Minibinder swaps against a Sphingomonas protein

The target is the short chain dehydrogenase-like proteobacteria domain-containing protein from Sphingomonas, or possibly one domain of it.

Target sequence: MRLTLEPGDDIAALVRAGAGESLVVVIPSMLDSLAMAQARASIGPLAIERSPATRVNAIVLVEGAASAHVDAAVNFLEQAQSTTGQVIEILPR

Starting binder: NSSGSFTAVLKDDGDEELVLRFNFNARPFKDGSPFSYEEVKKEVKKITDDPELKEAAEEMLQSLQEAGIGISEEEALEMIKDFIPFLKRLRSQ

Predicted starting complex, target first:
Amino acid sequence: MRLTLEPGDDIAALVRAGAGESLVVVIPSMLDSLAMAQARASIGPLAIERSPATRVNAIVLVEGAASAHVDAAVNFLEQAQSTTGQVIEILPR
Amino acid sequence: NSSGSFTAVLKDDGDEELVLRFNFNARPFKDGSPFSYEEVKKEVKKITDDPELKEAAEEMLQSLQEAGIGISEEEALEMIKDFIPFLKRLRSQ
């Protein structure tokens, strides 16, 4: 399940409301540096909270990254049964 | 708990570089025995003959081991088996 974090959202509430065995949080590049650091740092603890039933991973949207690469990364994280608590960042070409 | 990062660089058919950055967190739902880098590396050779994809997978494994991420050999192999197709898809995009 893909969860898009909006500026001002409570990432913990977003993840806690997520359904299914695998959650992928999409973290937008427009967050200020403190909000971004907090969002990235939250993924590990939230993955612990939702384990073992639910995996929690994140993708940071880097401005200019191709949408096809982001979609491929979401699919990878949703299917990777041994991956939880990880944050992926894909740089633009 | 430990965390780590690595950067993988791939070239597509147009000689443009694709850069991936991963940020690893400790496994949140159990402590695993450390995997043997050399044993998992042998299995990577069976999964792909592509030198670029093999190198990227080996760099991921080395970064996981150096960061002290608590995963088993079985879990490391599962990550690699998902990671290789993901890289192939990115490179073809």
């Amino acid at each position: 399940m893909r969860l898009t974090l909006e500026p001002g959202d409570d990432i913990a509430a977003l993840v806690r409301a997520g359904a299914g065995e695998s959650l992928v949080v999409v973290i937008p590049s427009m967050l200020d540096s403190l909000a971004m650091a907090q969002a990235r740092a939250s993924i590990g603890p939230l993955a612990i909270e939702r384990s073992p039933a639910t995996r929690v991973n994140a993708i940071v949207l880097v401005e200019g990254a191709a949408s096809a690469h982001v979609d491929a990364a979401v699919n990878f994280l949703e299917q990777a049964q041994s991956t939880t608590g990880q944050v992926i960042e894909i740089l633009p070409r | 708990n430990s965390s780590g990062s690595f950067t993988a660089v791939l070239k597509d058919d147009g000689d443009e570089e694709l850069v991936l950055r991963f940020n690893f967190n400790a496994r949140p739902f159990k402590d695993g025995s450390p995997f043997s880098y050399e044993e998992v590396k042998k299995e990577v050779k069976k999964i792909t003959d592509d030198p670029e994809l093999k190198e990227a997978a080996e760099e991921m494994l080395q970064s996981l081991q150096e960061a002290g991420i608590g995963i088993s050999e079985e879990e490391a192999l599962e990550m690699i088996k998902d990671f290789i197709p993901f890289l192939k898809r990115l490179r073809s995009q």

All structures and changes in binding described here are computed, and none is measured.

Mutant 1. Met79→Ser/Phe86→Val alters the binder's third helix, where Met79 rests against target Ser82 and Phe86 covers target Ala72, Ala73 and Phe76. The pair is predicted to diminish binding relative to the starting design, which remains the parent. The mutant cannot be placed reliably on the target. Both swaps remove nonpolar bulk, a plausible cause, but their effects cannot be separated.

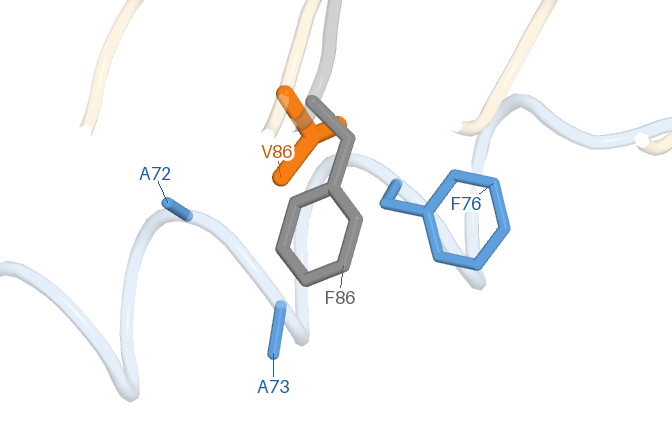
Phe86→Val by target Ala72, Ala73 and Phe76, with the mutant laid onto the parent's pose, the old side chain gray, the new one orange and target residues blue. Here and below, any dashes link polar atoms that lie close in one sampled model; some don't hold up in repeat predictions, and the text doesn't count them.

Mutant 2. Phe86→Asp/Gln93→Tyr replaces the same ring, along with the binder's terminal residue, which touches target His69. It comes out behind in the prediction, with no dependable binding geometry. A carboxylate is probably a poor partner for the target's nonpolar Ala72, Ala73 and Phe76, though the tyrosine may share the blame.

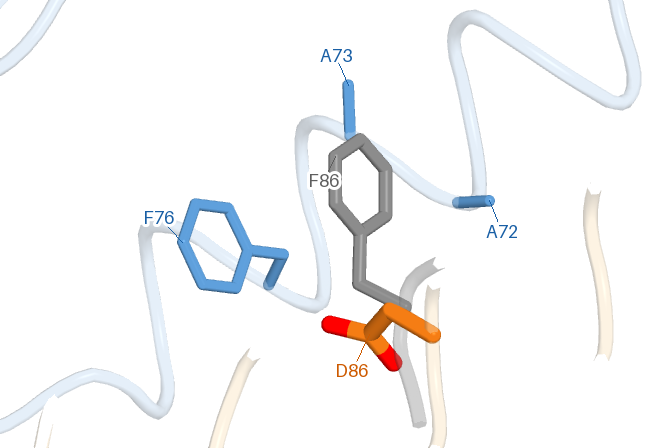
Phe86→Asp, overlaid on the parent's pose, with target Ala72, Ala73 and Phe76.

Mutant 3. Phe24→Leu/Arg89→His changes a second-strand residue lying against target Gln86 and a third-helix residue lying against target Ala72. Predicted binding is about the same, and the parent stays. Leu24 only grazes Gln86, while His89 still meets Ala72. Binder Leu18 picks up target His69, but binder Glu75 and Phe83 lose target Ser82 and Phe76, respectively. Neither replaced side chain appears essential.

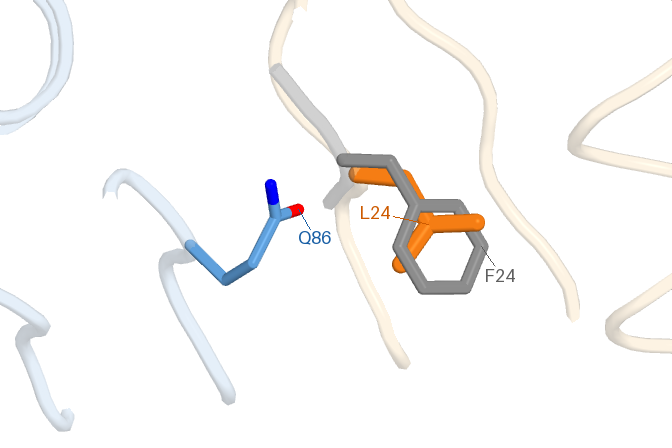
Phe24→Leu beside target Gln86.

Mutant 4. Arg27→Thr/Pro28→Met falls in the loop after the binder's second strand. Arg27 hydrogen-bonds to the backbone of target Ser82, and Pro28 touches target Thr84. The prediction puts this mutant behind and leaves its placement uncertain. Losing the arginine's reach or fitting a long methionine into the loop could each be responsible.

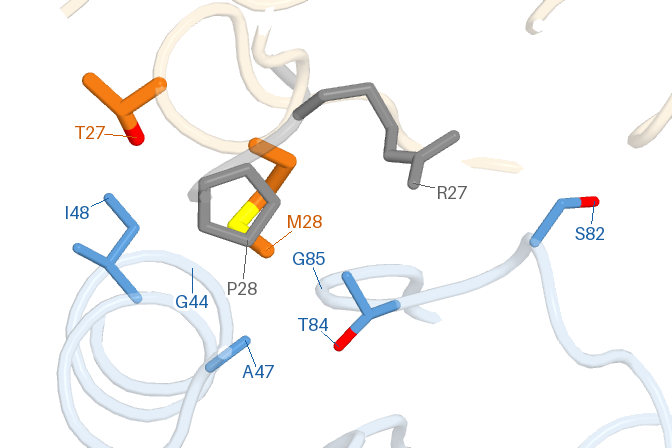
Arg27→Thr/Pro28→Met among target Gly44, Ala47, Ile48, Ser82, Thr84 and Gly85.

Mutant 5. Val19→Ser sits in the second strand, where the valine touches target Leu91 and pairs with it backbone to backbone. The mutant comes out level in the prediction and is not kept. Ser19 preserves both interactions, probably because strand pairing uses main-chain atoms that either residue can supply.

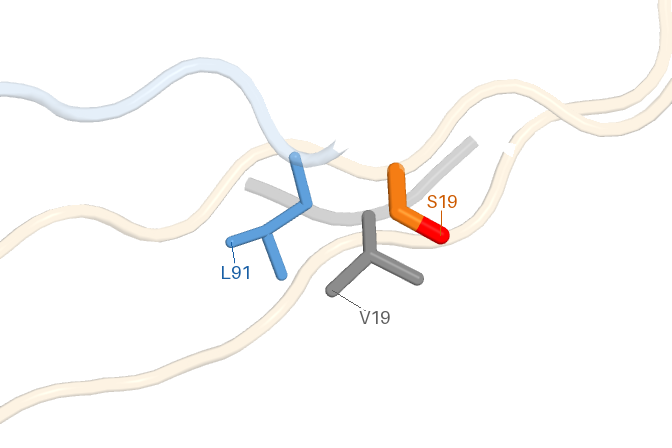
Val19→Ser next to target Leu91.

Mutant 6. Glu17→Ala/Phe86→Tyr trims a second-strand residue that brushes target Arg93 and adds a hydroxyl to the ring over target Ala72, Ala73 and Phe76. Binding is predicted to diminish, and no trustworthy arrangement emerges. Burying a hydroxyl on that nonpolar patch may be costly. This fits the valine and aspartate results, although each Phe86 replacement comes with a second swap.

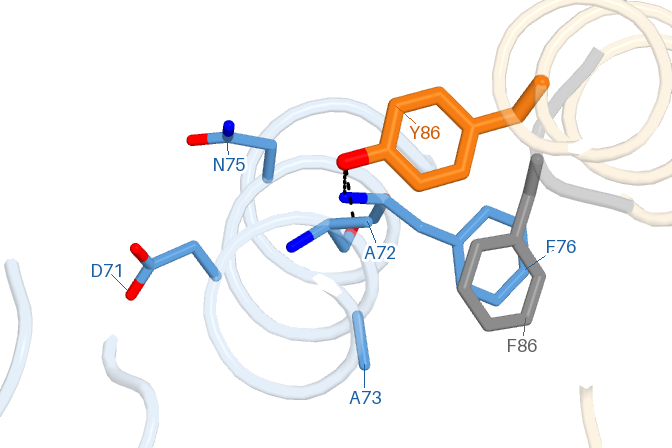
Phe86→Tyr with target Asp71, Ala72, Ala73, Asn75 and Phe76.

Mutant 7. Pro28→Val changes only the loop residue that meets target Thr84. The prediction is essentially unchanged, so the parent stands. Val28 leans toward target Ala47 and Ile48 instead, while binder Leu18 gains target His69 and binder Glu75 loses target Ser82. One small nonpolar contact seems to substitute for another.

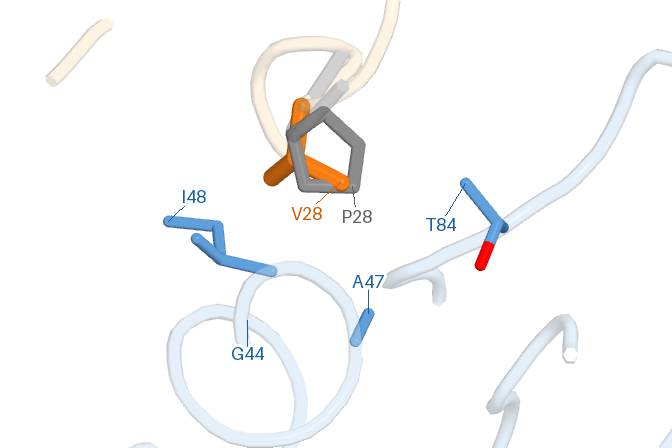
Pro28→Val near target Gly44, Ala47, Ile48 and Thr84.

Mutant 8. Glu16→Lys/Glu17→Gln removes two acids from the second strand: Glu16 forms a salt bridge with target Arg93, and Glu17 just reaches it. Predicted binding holds steady, and neither swap is adopted. Lys16 lies against Arg93 despite their like charges, suggesting that the salt bridge contributes little.

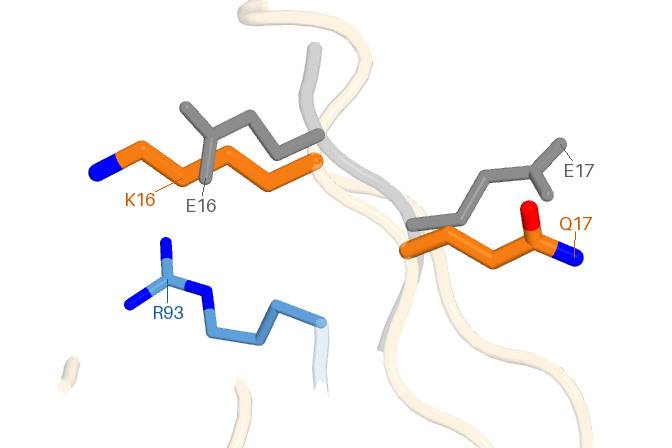
Glu16→Lys/Glu17→Gln beside target Arg93.

Mutant 9. Pro28→Val/Gln93→Leu replaces the proline touching target Thr84 and the terminal glutamine touching target His69. The pair is predicted to boost binding, and this mutant becomes the parent. Leu93 spans target Ala68 and His69, while Val28 has no consistent partner. Binder Leu18 also gains His69, as binder Glu16 loses its salt bridge and Glu75 leaves target Ser82. Since Val28 alone is neutral in mutant 7, the leucine probably supplies the gain through broader nonpolar contact with the target helix.

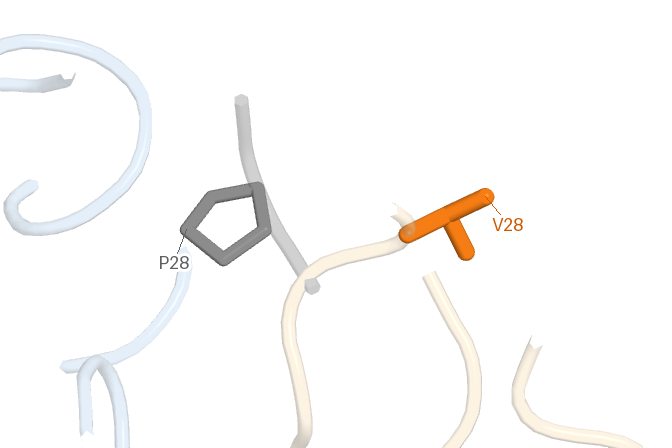
Pro28→Val, with the earlier binder laid onto the new pose and no target residue near enough to draw.

Mutant 10. Asn23→Thr/Asp82→His changes a strand residue backbone-paired with target Val87 and a third-helix residue against target Phe76 and Ala80. It comes out ahead in the prediction, and both swaps carry forward. Thr23 keeps the pairing, and His82 extends its contacts to target Gln79. Binder Glu75 regains target Ser82 and binder Glu78 reaches Ala80, though binder Arg21 loses packing against target Glu89. Threonine favors strands, and histidine may suit an aromatic neighbor better than aspartate does, so either could explain the gain.

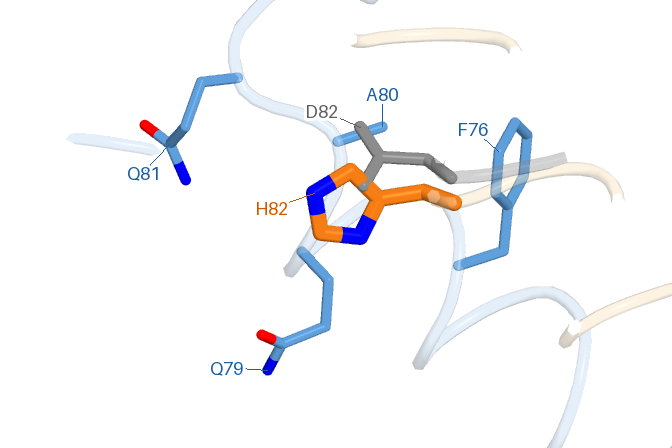
Asp82→His with target Phe76, Gln79, Ala80 and Gln81.

Mutant 11. Leu18→Arg puts a charge on a second-strand position touching target His69 and Ile90. There is no clear predicted change, and the parent keeps leucine. Arg18 hydrogen-bonds to His69 but also sits against the positively charged target Arg93, and binder Asn25 loses target Gly44. Repulsion may cancel the benefit of the new bond.

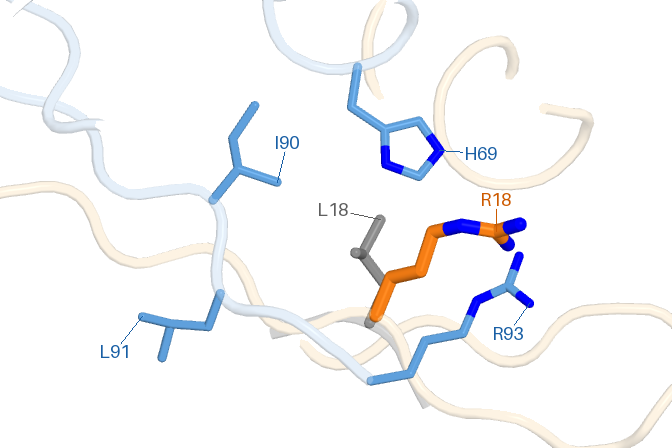
Leu18→Arg among target His69, Ile90, Leu91 and Arg93.

Mutant 12. Phe29→Tyr adds a hydroxyl to a loop ring resting on target Ser82 and Thr84. This swap is predicted to boost binding and joins the parent. Tyr29 hydrogen-bonds to the backbone of Ser82. The hydroxyl probably helps because this target loop offers it a polar partner, unlike the nonpolar patch beneath binder Phe86.

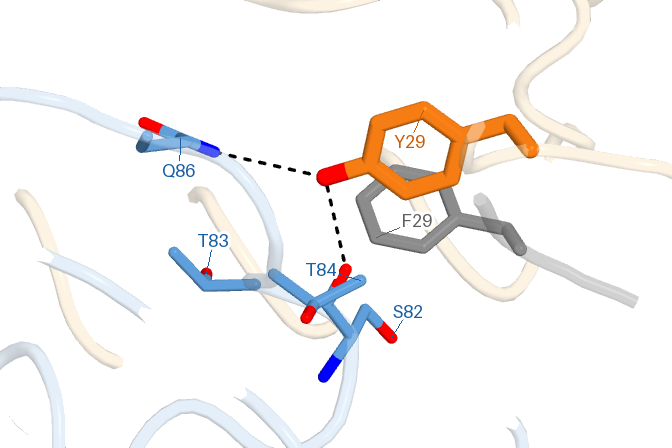
Phe29→Tyr by target Ser82, Thr83, Thr84 and Gln86.

Mutant 13. Asn25→Asp introduces a charge toward the end of the second strand, where the asparagine touches target Gly44. The mutant comes out ahead in the prediction and takes over as parent. Asp25 still touches Gly44, now joined by binder Val28. Binder Met79 meets target Ser82, while binder Arg27 leaves target Ile48. No salt bridge appears to explain the gain, which may come from the neighbors settling differently.

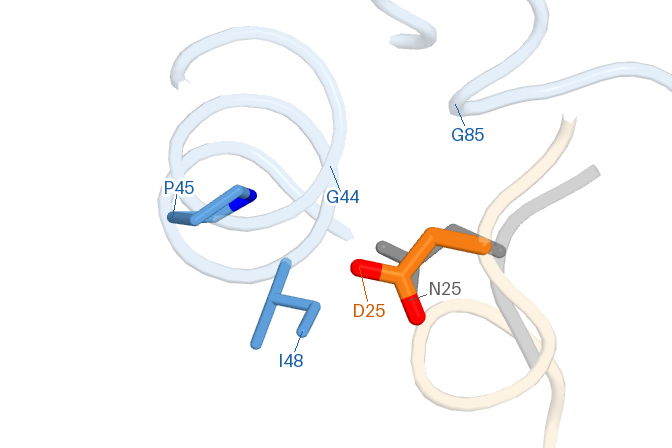
Asn25→Asp near target Gly44, Pro45, Ile48 and Gly85.

Mutant 14. Val28→Leu lengthens a loop side chain now nestled against target Gly44, Ile48 and Thr84. The swap is predicted to diminish binding and is dropped. Leu28 keeps Ile48 and Thr84 and trades Gly44 for target Ala47 and Gly85, while binder Arg27 returns to Ile48. Despite the wider contact, the site may prefer a compact residue, consistent with proline and valine performing alike and the methionine-containing mutant trailing.

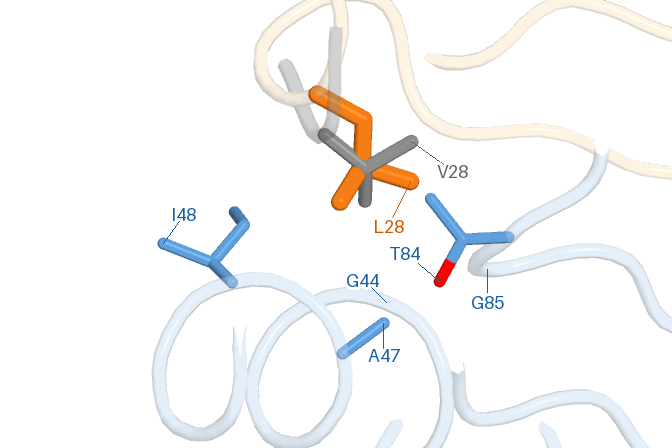
Val28→Leu with target Gly44, Ala47, Ile48, Thr84 and Gly85.

Mutant 15. Leu18→Tyr/Glu78→Trp introduces two aromatics. Leu18 touches target His69, while Glu78, on the third helix, lies against target Ala80 and Gln81 and hydrogen-bonds to the target backbone at Gln81 and Ser82 and to the Ser82 side chain. The mutant comes out far behind in the prediction, with no credible docked arrangement. Tryptophan cannot reproduce the carboxylate's hydrogen bonds, a likely cause, though crowding by Tyr18 could contribute.

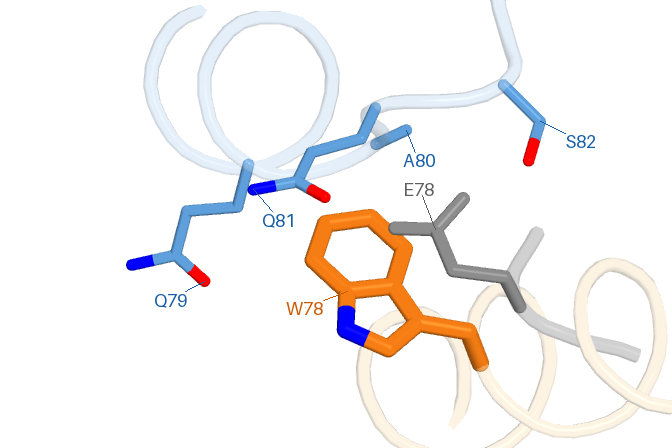
Glu78→Trp beside target Gln79, Ala80, Gln81 and Ser82.

Mutant 16. Val19→Ser/Glu75→Thr alters the strand partner of target Leu91 and a third-helix residue that touches target Ser82 and bonds to it through its own backbone. Predicted binding diminishes, so the parent stays. Ser19 keeps its contacts, but Thr75 scarcely reaches Ser82. Binder Val28, Glu78 and Arg89 lose target Gly44, Ala80 and Ala72, respectively, although binder Arg27 and Glu78 gain packing elsewhere. Because Ser19 is neutral in an earlier parent, suspicion falls on threonine, whose branched side chain tends to suit helices poorly.

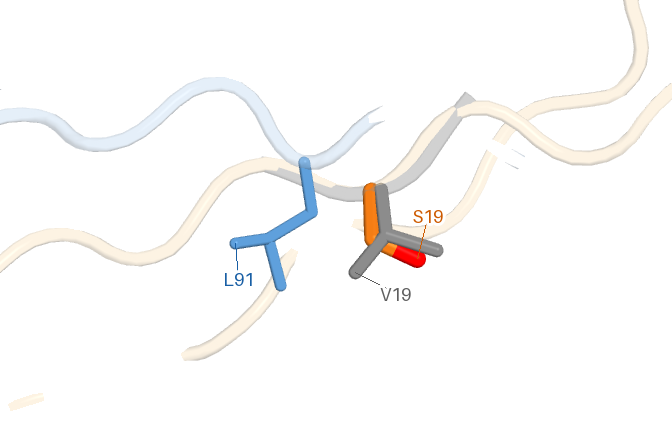
Val19→Ser alongside target Leu91.

Mutant 17. Leu64→Met/Ile69→Ala changes the binder's second helix and the following loop, at positions with no lasting target contact. Together the swaps are predicted to boost binding, and both enter the parent. Met64 skims target Gln86, and Ala69 still has no regular partner. Binder Arg27 gains target Ile48, while binder Val28 loses target Gly44 and Tyr29 loses a hydrogen bond to the backbone of target Thr84. These contacts do not explain the gain, which may arise within the binder's fold.

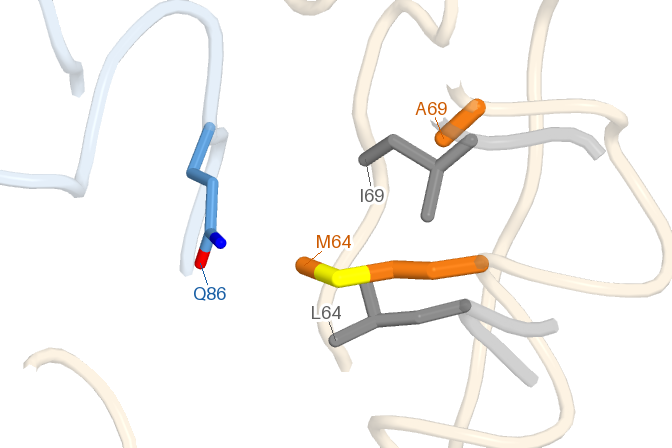
Leu64→Met/Ile69→Ala with target Gln86.

Mutant 18. Phe24→Ile/Gly70→Pro replaces the strand ring against target Gln86 and a loop glycine without a stable target contact. It comes out behind in the prediction and is set aside. Ile24 retains Gln86, but contacts shift along the strand: binder Leu20 moves from target Ile90 to Ile88, and binder Leu18 and Phe22 gain target Ile90 and Phe76. Binder Asp25 and Arg27 lose target Gly44 and Ile48. Leucine is tolerated at position 24 in mutant 3, so loop strain from proline is plausible, but isoleucine cannot be excluded.

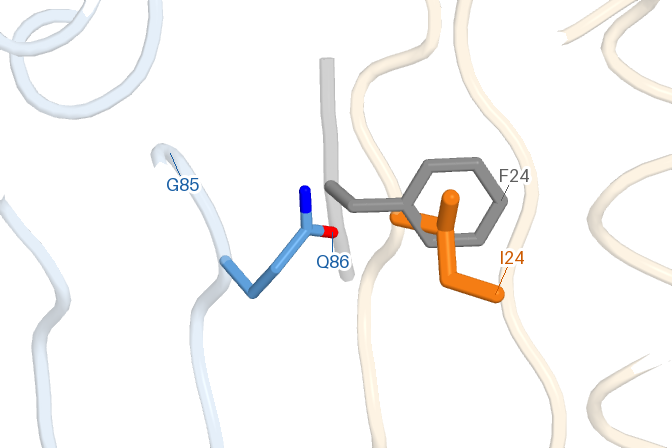
Phe24→Ile by target Gly85 and Gln86.

The best design is mutant 17, which comes out far ahead of the start in the prediction and has a confidently modelled interface. It carries Asn23→Thr/Asn25→Asp/Pro28→Val/Phe29→Tyr/Leu64→Met/Ile69→Ala/Asp82→His/Gln93→Leu.

Final binder: NSSGSFTAVLKDDGDEELVLRFTFDARVYKDGSPFSYEEVKKEVKKITDDPELKEAAEEMLQSMQEAGAGISEEEALEMIKHFIPFLKRLRSL

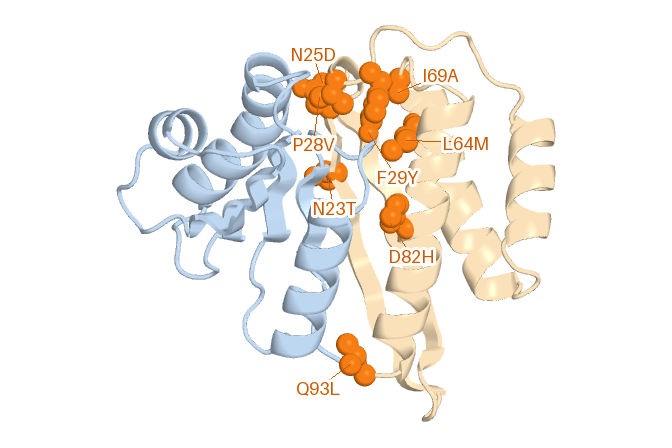
The whole final complex, with the target pale blue, the binder pale orange and side chains that differ from the start as orange spheres.

The predictions favor a binder that pairs a strand with the target's own, using the backbones of binder positions 19, 21, 23 and 25 against target Leu91, Glu89, Val87 and Gly85. Nonpolar binder Leu20 and Phe22 cover target Ile90 and Ile88. Position 19 accepts valine or serine, position 25 does better with aspartate than asparagine, and the binder's Glu16 salt bridge seems dispensable.

Against the target helix, the favored design places rings and nonpolar side chains: Phe86 over target Ala72, Ala73 and Phe76, His82 beside target Phe76, and Leu93 at target Ala68 and His69. Around target Ser82, the predictions favor hydrogen-bonding groups, namely the hydroxyl of binder Tyr29 and probably the carboxylate of binder Glu78. The binder's Thr23 with His82, and Met64 with Ala69, are supported only as pairs.

The predictions argue against enlarging binder Val28 to leucine. Less directly, since the evidence comes from double swaps, they also disfavor a smaller or more polar residue at binder position 86, threonine at 75, proline at 70 and especially tryptophan at 78.